User: The target is an arsenate reductase-related protein from Alicyclobacillus, possibly one domain of it.

Target sequence: MYSLYHLYGYRRCSTCRNAQAFLERLGADVSFHDIVEHPPDVATLHTWLEAVGGDIRSLVNTRGEVYRRRGLKEVAWPVDTWLEEMHRDGKLIRRPVLVTPSERVIVGFDEAAYRDAVAEEQAP

Starting binder, a nanobody, with both chains numbered straight through from the first residue: EVQLVESGGGVVQPGGSLRLSCAASGSTSNIRLMAWYRQAPGKQRELVALIFSSGRTHSADSVKGRFTISRVNAKDTVYLQMNSLRPEDTALYYCYMLIKRDGRYRRYWGQGTLVTVSS

This is the structural model for those sequences.
Amino acid sequence: MYSLYHLYGYRRCSTCRNAQAFLERLGADVSFHDIVEHPPDVATLHTWLEAVGGDIRSLVNTRGEVYRRRGLKEVAWPVDTWLEEMHRDGKLIRRPVLVTPSERVIVGFDEAAYRDAVAEEQAP
Amino acid sequence: EVQLVESGGGVVQPGGSLRLSCAASGSTSNIRLMAWYRQAPGKQRELVALIFSSGRTHSADSVKGRFTISRVNAKDTVYLQMNSLRPEDTALYYCYMLIKRDGRYRRYWGQGTLVTVSS
Repeated sequence: MYSLYHLYGYRRCSTCRNAQAFLERLGADVSFHDIVEHPPDVATLHTWLEAVGGDIRSLVNTRGEVYRRRGLKEVAWPVDTWLEEMHRDGKLIRRPVLVTPSERVIVGFDEAAYRDAVAEEQAP
Repeated sequence: EVQLVESGGGVVQPGGSLRLSCAASGSTSNIRLMAWYRQAPGKQRELVALIFSSGRTHSADSVKGRFTISRVNAKDTVYLQMNSLRPEDTALYYCYMLIKRDGRYRRYWGQGTLVTVSS
């Protein structure tokens, strides 16, 4: 019995659907979490930030319409404000986010990174 | 192994106060985040307040101005001061800690302490 992977994304995002299909082809048991319908809480987002090295820009969806419409390129918000805003609007969160059974966090769909992560979870 | 032990729950009248505490035992030298969650019957567990390793805090909108999270800097203990309690604050309150051990981040949960606010 394999441990559960958590994929966070948006159900209308083709990249997120592709990421889920890729993981399933690798034999991963995947639970999908829609970040627009149920945005992660601030503690979860902070956990992801720590796991990816602490650079808030790695979690922000700078290519999204909400980011552009709100003019967020020009803001100088502290990290805590970014996390609060991401909780209020999941479209600000870069997607997909993969959380492995061992709590590794991978932001964005990268096939090589996903293969490595699945292999690591199966290694003794 | 790390264990979280909550205390301070109980029954209090509306408008009253309680102070919850949570102590971590075991190897805890690298705690990255401490938080309190709560779960009322039939509802999803929700974040109440958290304190970052920097000392900055965040509280849910529903408790801002009434609940204060704090820690003693050199200790593995987190507190939740709950003032102006309301019946809707009735819930099982859980301690949460994110701890870095052996290069990996691990999430720890307490067993919960019950807070009941009733007249």

Everything here is computed: the structures are modelled, and a structure prediction model's view of the interface, not a lab assay, decides each outcome. The first step is Leu50Ile + Leu98Ile, one swap in the binder's CDR2 and one in its CDR3. I only have budget for variants predicted to improve binding. Does this pair qualify?

Expert: It doesn't; predicted binding drops sharply, so the start stays the running best. There, the binder's Leu50 lies against the target's Val42 and Ala43, and Leu98 touches the target's Thr47. With both isoleucines, the model can't settle on how the binder sits, so there are no reliable new contacts to compare. Isoleucine is just as greasy as leucine but branches closer to the backbone, so shape may matter here. The pair can't show which swap does the harm.

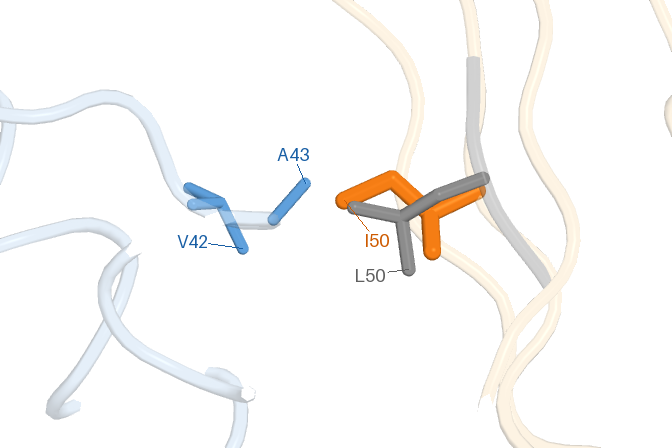
Leu50Ile beside the target's Val42 and Ala43, with the old side chain in gray, the new one in orange and the target's residues in blue. Here and below, any dashes link polar atoms that lie close in one sampled model; the description keeps to bonds found in a majority of the models.

User: Next is Arg107Lys in CDR3. Relative to the running best, would it be expected to raise or lower binding to the target?

Expert: Raise it, most likely, and by a clear margin; Lys107 is carried forward. Arg107 forms a salt bridge with the target's Glu103. Lys107 keeps that bridge and also rests against Glu103. Both side chains are positive, so either suits an acidic partner. The added contact may help, but it is thin evidence for why lysine should be the better of the two.

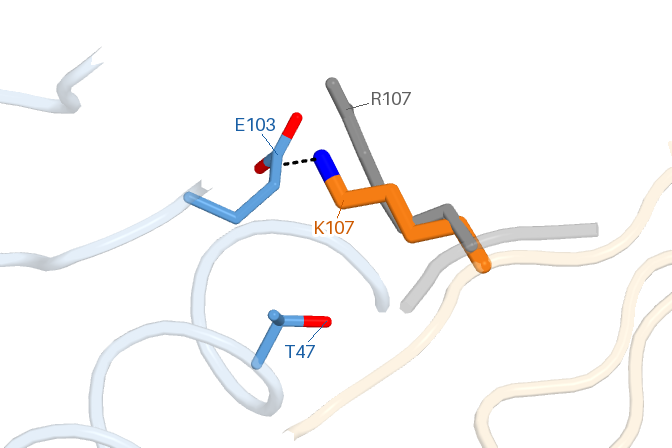
Arg107Lys, drawn with the target's Thr47 and Glu103.

User: How should the Arg56Tyr + Leu98Lys variant, with swaps in CDR2 and CDR3, be ranked against the running best in predicted binding to the target?

Expert: Far below it, by prediction, so neither swap is kept. Arg56 pairs its positive charge with the target's Asp80, and Leu98 sits on Thr47. The model finds no dependable placement for the double variant. Tyrosine cannot form Arg56's salt bridge, and lysine puts a charge where a nonpolar side chain had been. Either change could plausibly hurt, and this step doesn't separate them.

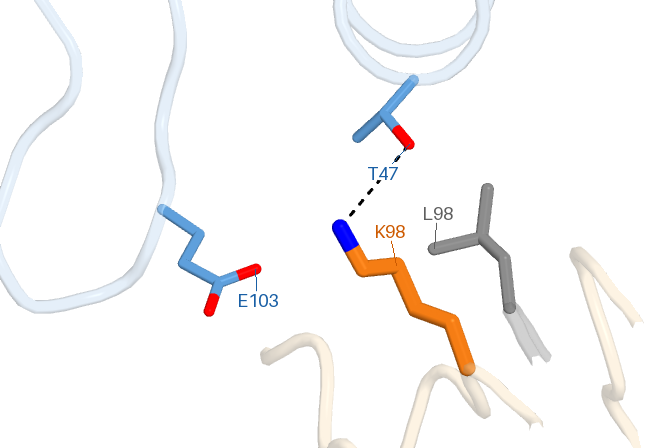
Leu98Lys, drawn with the target's Thr47 and Glu103.

User: Is the interaction with the target likely to be reinforced by Leu33Phe, in CDR1?

Expert: Yes, likely reinforced, and plainly so; Phe33 joins the running best. Leu33 lies against the target's Ala43 and His46, and Phe33 touches the same two residues. Nearby, the binder's Tyr37 gains contact with Ala43. A larger nonpolar side chain may cover this patch more fully, though the contacts change too little to prove it.

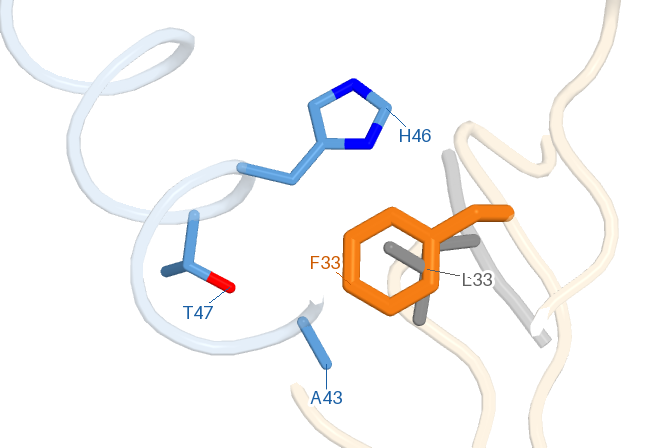
Leu33Phe, drawn with the target's Ala43, His46 and Thr47.

User: Now Tyr105Phe in CDR3. I only have budget for variants predicted to improve binding. Does it qualify?

Expert: It doesn't; predicted binding goes down, and Tyr105 stays. In the running best, Tyr105 both touches the target's Glu50 and hydrogen-bonds to it. Phe105 still reaches Glu50 and adds contact with Ala51, but without the hydroxyl it cannot make that hydrogen bond. Tyr37 also loses its contact with the target's Asp41. Losing the polar link to Glu50 is the likeliest reason for the drop.

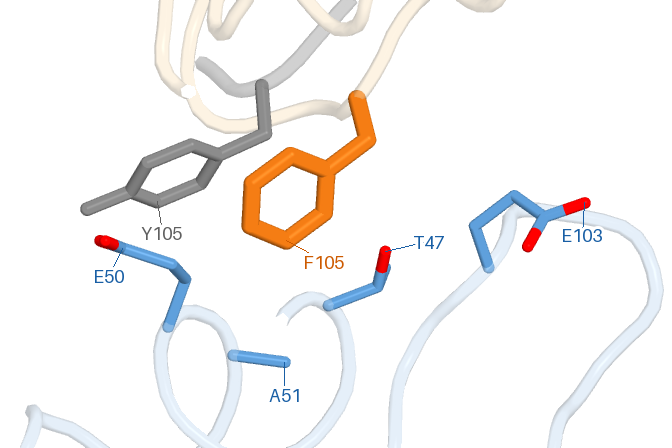
Tyr105Phe, drawn with the target's Thr47, Glu50, Ala51 and Glu103.

User: Back at CDR1, the step is Phe33Tyr. Relative to the running best, is it predicted to raise or lower binding?

Expert: Lower it, most likely, and by a lot; Phe33 remains. Phe33 sits on the target's Ala43 and His46. With Tyr33 the model no longer commits to one arrangement, so its contacts can't be read. The swap keeps the aromatic ring and adds a hydroxyl, which suggests that this spot tolerates extra polarity badly.

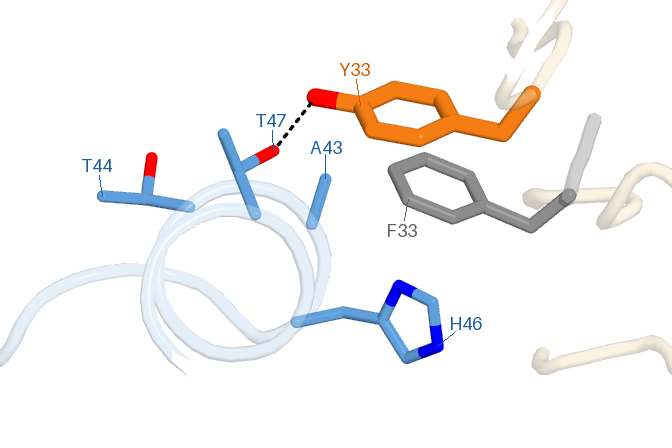
Phe33Tyr, drawn with the target's Ala43, Thr44, His46 and Thr47.

User: How should Lys107Arg, which puts arginine back in CDR3, be ranked against the running best?

Expert: Far below it, by prediction, so Lys107 stays. Arg107 keeps the salt bridge with the target's Glu103 and even rests against it, while Tyr105 gains contact with Ala51. The one listed loss is Leu50's contact with Val42. Charge is unchanged, and these contacts don't account for so large a fall. What can be said is that lysine is favored over arginine here in both directions of the swap.

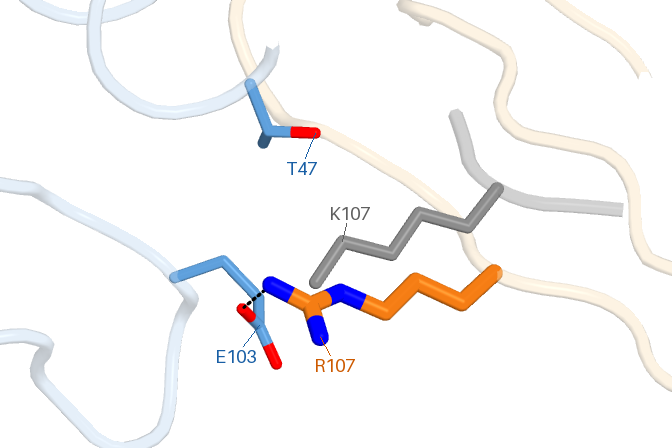
Lys107Arg, drawn with the target's Thr47 and Glu103.

User: Is the interaction with the target likely to be reinforced by Arg32Tyr + Leu50Ile, in CDR1 and CDR2?

Expert: No, likely undermined, and heavily; the running best is unchanged. Arg32 makes a salt bridge with the target's Glu50, and Leu50 covers Val42 and Ala43. The model gives no trustworthy pose for the pair. Tyrosine lacks the positive charge that answers Glu50, which may be part of the problem, but the isoleucine changes at the same time and the blame can't be divided.

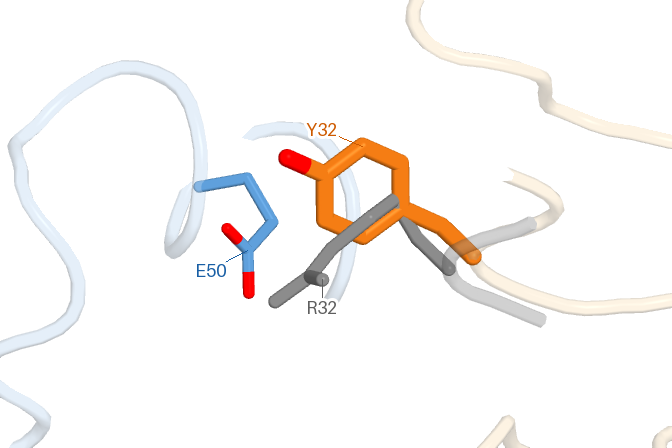
Arg32Tyr, drawn with the target's Glu50.

User: The next step is Phe33Leu + Phe52Met, in CDR1 and CDR2. I only have budget for predicted improvements. Does it qualify?

Expert: It doesn't; predicted binding falls a long way, and both phenylalanines stay. Phe33 lies on the target's Ala43 and His46, while Phe52 reaches His46, Asp80 and Leu83. The variant's position is too uncertain to compare contacts. Both swaps remove an aromatic ring from the same neighborhood, so a loss of ring contact is possible, but the step can't say which one matters.

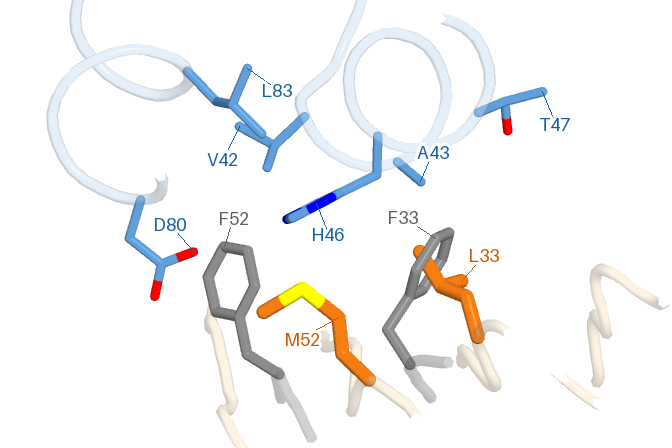
Phe33Leu and Phe52Met, drawn with the target's Val42, Ala43, His46, Thr47, Asp80 and Leu83.

User: Then Arg56Lys + Leu98Phe, in CDR2 and CDR3. Would this pair be expected to raise or lower binding?

Expert: Raise it, most likely, by a clear margin; Lys56 and Phe98 both carry forward. Lys56 keeps Arg56's contact and salt bridge with the target's Asp80. Phe98 touches Thr47 and Glu50, as Leu98 did. Around them, Phe33 gains contact with Thr47, while Tyr37 loses Asp41. The larger nonpolar ring at 98 may help fill this area, but the two swaps came together and share the credit.

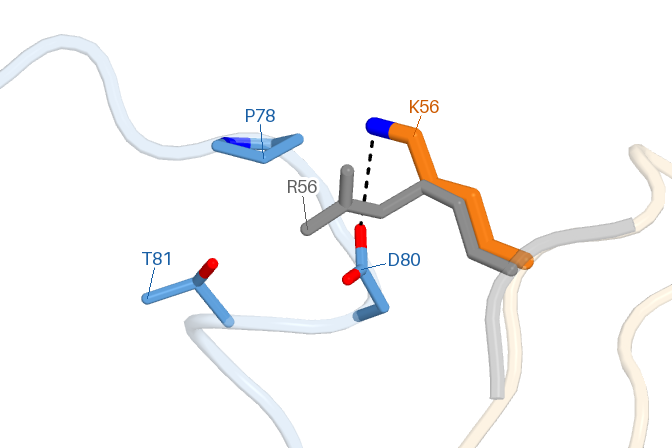
Arg56Lys, drawn with the target's Pro78, Asp80 and Thr81.

User: With those in place, Phe33Tyr comes up again. How should it be ranked against the running best?

Expert: Far below it, by prediction, so Phe33 holds. This time the model does show the new contacts. Phe33 touches the target's Ala43, His46 and Thr47. Tyr33 stays on Ala43 and His46, and its side chain hydrogen-bonds to Ala43's backbone and to Thr47. Even with those bonds, the prediction is much worse. The cost of placing a polar hydroxyl in this mostly nonpolar contact may outweigh what the bonds return.

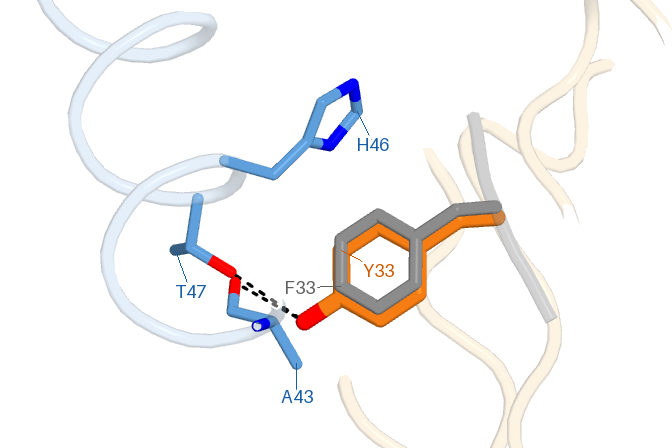
Phe33Tyr in the updated running best, drawn with the target's Ala43, His46 and Thr47.

User: Is the interaction likely to be reinforced by Phe33Tyr + Tyr105Val, in CDR1 and CDR3?

Expert: No, likely undermined, again by a large margin; nothing is carried forward. Tyr105 touches the target's Glu50 and hydrogen-bonds to both its side chain and its backbone. Valine's side chain can make no such bonds. The pose is unreliable, so the new contacts stay unknown. Tyr33 already fares badly alone, which means the share due to Val105 can't be measured here.

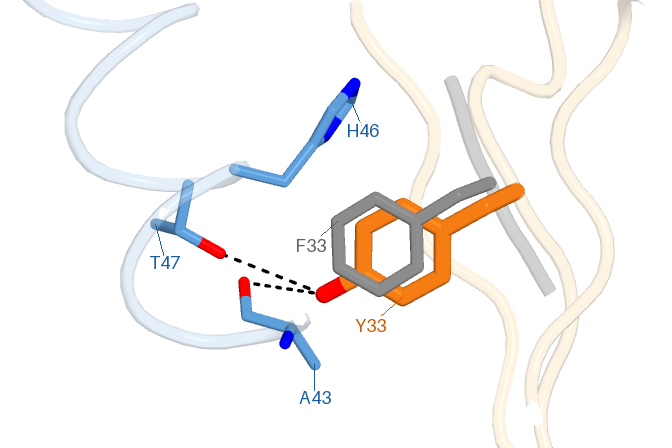
Phe33Tyr from the paired step, drawn with the target's Ala43, His46 and Thr47.

User: Next, Lys56Pro + His58Tyr, both in CDR2. Does this one qualify as a predicted improvement?

Expert: It doesn't; predicted binding goes down, so Lys56 and His58 stay. Lys56 has a salt bridge with the target's Asp80; Pro56 still touches Asp80 but has no charge to offer. His58 touches Val42 and Glu84 and hydrogen-bonds to Glu84; Tyr58 keeps the contacts and loses the bond. Two polar links to acidic residues disappear together, a plausible cause, though their separate weights are unknown.

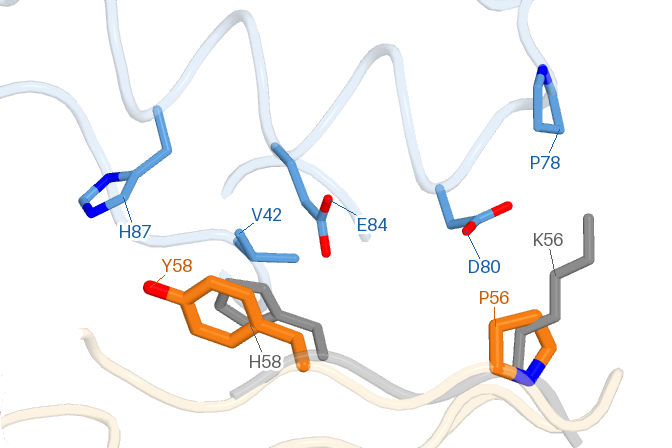
Lys56Pro and His58Tyr, drawn with the target's Val42, Pro78, Asp80, Glu84 and His87.

User: Phe98Thr is a single swap in CDR3. Relative to the running best, would it be expected to raise or lower binding?

Expert: Lower it, most likely, and severely; Phe98 is retained. Phe98 rests on the target's Thr47 and Glu50, whereas Thr98 holds no steady contact with the target. Phe33 also lets go of His46 and Thr47, and Arg32 loses its packing against Glu50. New contacts from Tyr37, Lys64 and Arg104 don't rescue the prediction. A small, more polar side chain probably leaves this spot underfilled.

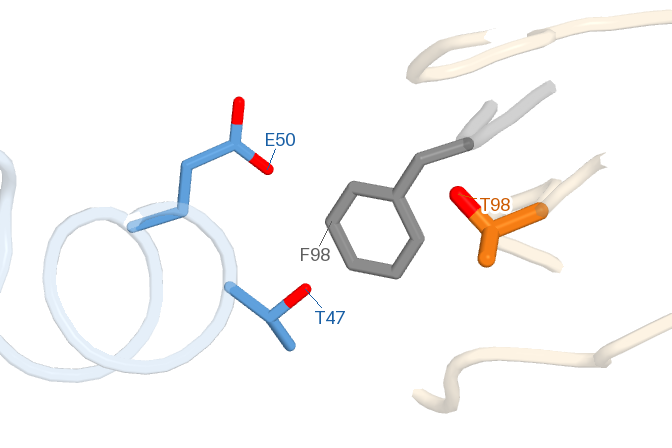
Phe98Thr, drawn with the target's Thr47 and Glu50.

User: How should Arg32Gln + Phe98Leu, in CDR1 and CDR3, be ranked against the running best?

Expert: Far below it, by prediction; Arg32 and Phe98 stay. Arg32 pairs with the target's Glu50, and Phe98 covers Thr47 and Glu50. The model reaches no firm placement for the variant. Glutamine is polar but uncharged, so it can't keep the salt bridge, and leucine gives up the ring. The loss of charge is a reasonable suspect, not an isolated cause.

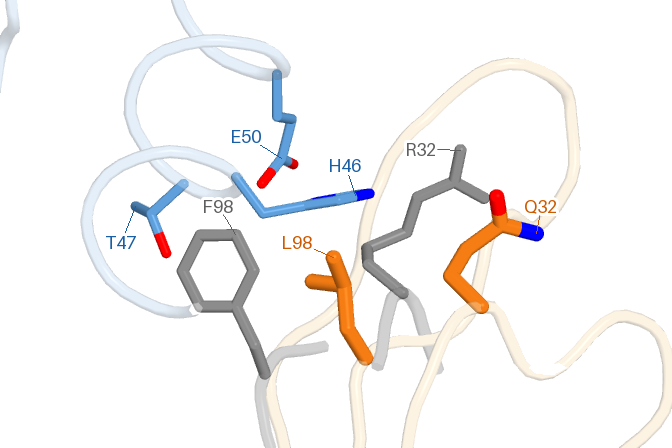
Arg32Gln and Phe98Leu, drawn with the target's His46, Thr47 and Glu50.

User: Phe33Leu now gets tried by itself. Is the interaction with the target likely to be reinforced?

Expert: No, likely left about as it is, so Phe33 remains in the running best. Leu33 keeps contact with the target's Ala43 and His46 but gives up Thr47. Tyr105 loses a hydrogen bond to Glu50, while Tyr37, Tyr105 and Lys107 pick up contacts with Asp41, Ala51 and Glu103. Those gains and losses may roughly cancel. Both side chains are nonpolar, which seems to be enough here.

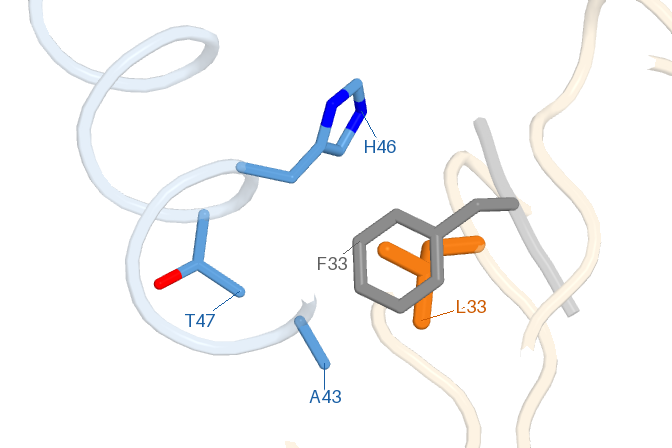
Phe33Leu, drawn with the target's Ala43, His46 and Thr47.

User: And Arg32Lys + Phe52Leu, in CDR1 and CDR2? Would that pair be expected to raise or lower binding?

Expert: Raise it, most likely, by a clear margin; Lys32 and Leu52 are carried forward. Lys32 keeps both the packing and the salt bridge with the target's Glu50. Leu52 holds on to His46 but drops Asp80 and Leu83. Elsewhere, Leu50 gains His46, Tyr37 gains Asp41 and Lys107 gains packing on Glu103. These new contacts may offset the narrower reach at 52, but the pair can't show which swap brings the benefit.

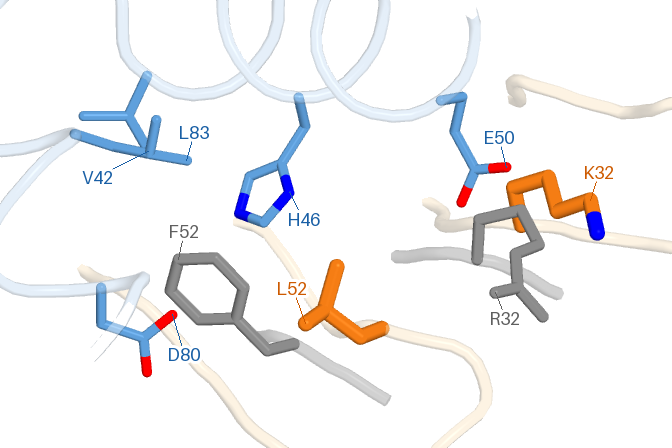
Arg32Lys and Phe52Leu, drawn with the target's Val42, His46, Glu50, Asp80 and Leu83.

User: Which design ends up on top, and what does this target want from a binder?

Expert: The overall best is the variant from that step, predicted to be far better than the start. It carries Lys32, Phe33, Leu52, Lys56, Phe98 and Lys107.

Final binder sequence: EVQLVESGGGVVQPGGSLRLSCAASGSTSNIKFMAWYRQAPGKQRELVALILSSGKTHSADSVKGRFTISRVNAKDTVYLQMNSLRPEDTALYYCYMFIKRDGRYRKYWGQGTLVTVSS

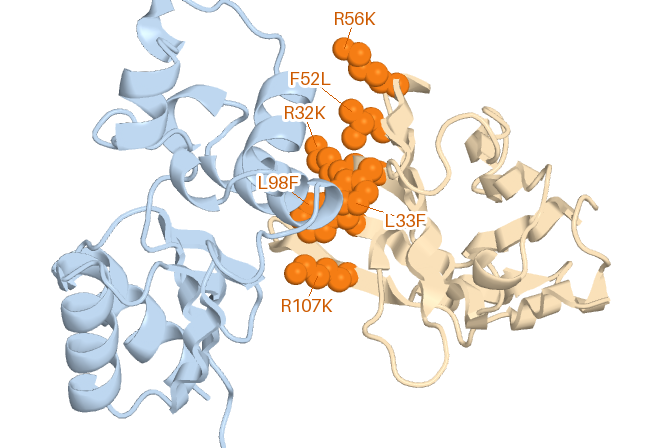
The whole final complex, with the target in pale blue, the binder in pale orange and the side chains that differ from the start as orange spheres.

The predictions favor a nonpolar center ringed by positive charge. At the center, binder residues 33, 50, 52 and 98 meet the target's Val42, Ala43, His46 and Thr47. Position 33 wants a nonpolar side chain: phenylalanine or leucine can serve, while tyrosine fares badly even when it gains hydrogen bonds. Position 98 favors phenylalanine and clearly rejects threonine. Leucine is the safe choice at 50, since isoleucine appears only in losing pairs. Position 52 accepts leucine in the best design, while methionine is tested only in a pair that loses.

Around that center, the target's acidic residues call for partners. Lysine at 32, 56 and 107 answers Glu50, Asp80 and Glu103. Only at 107 is its advantage over arginine isolated; at 32 and 56 it arrives with other swaps. Uncharged replacements at 32 and 56 appear only in losing pairs, so avoiding them is sensible but not proven. Tyr105 should keep its hydroxyl for Glu50, and His58 is worth keeping for its hydrogen bond to Glu84, though that position is never tested alone.

What to avoid, then, is polarity at 33, a small polar side chain at 98, and giving up the charged or hydrogen-bonding partners of the acidic rim. Matching contacts are no guarantee either: arginine at 107 keeps its salt bridge and is still predicted to be much worse.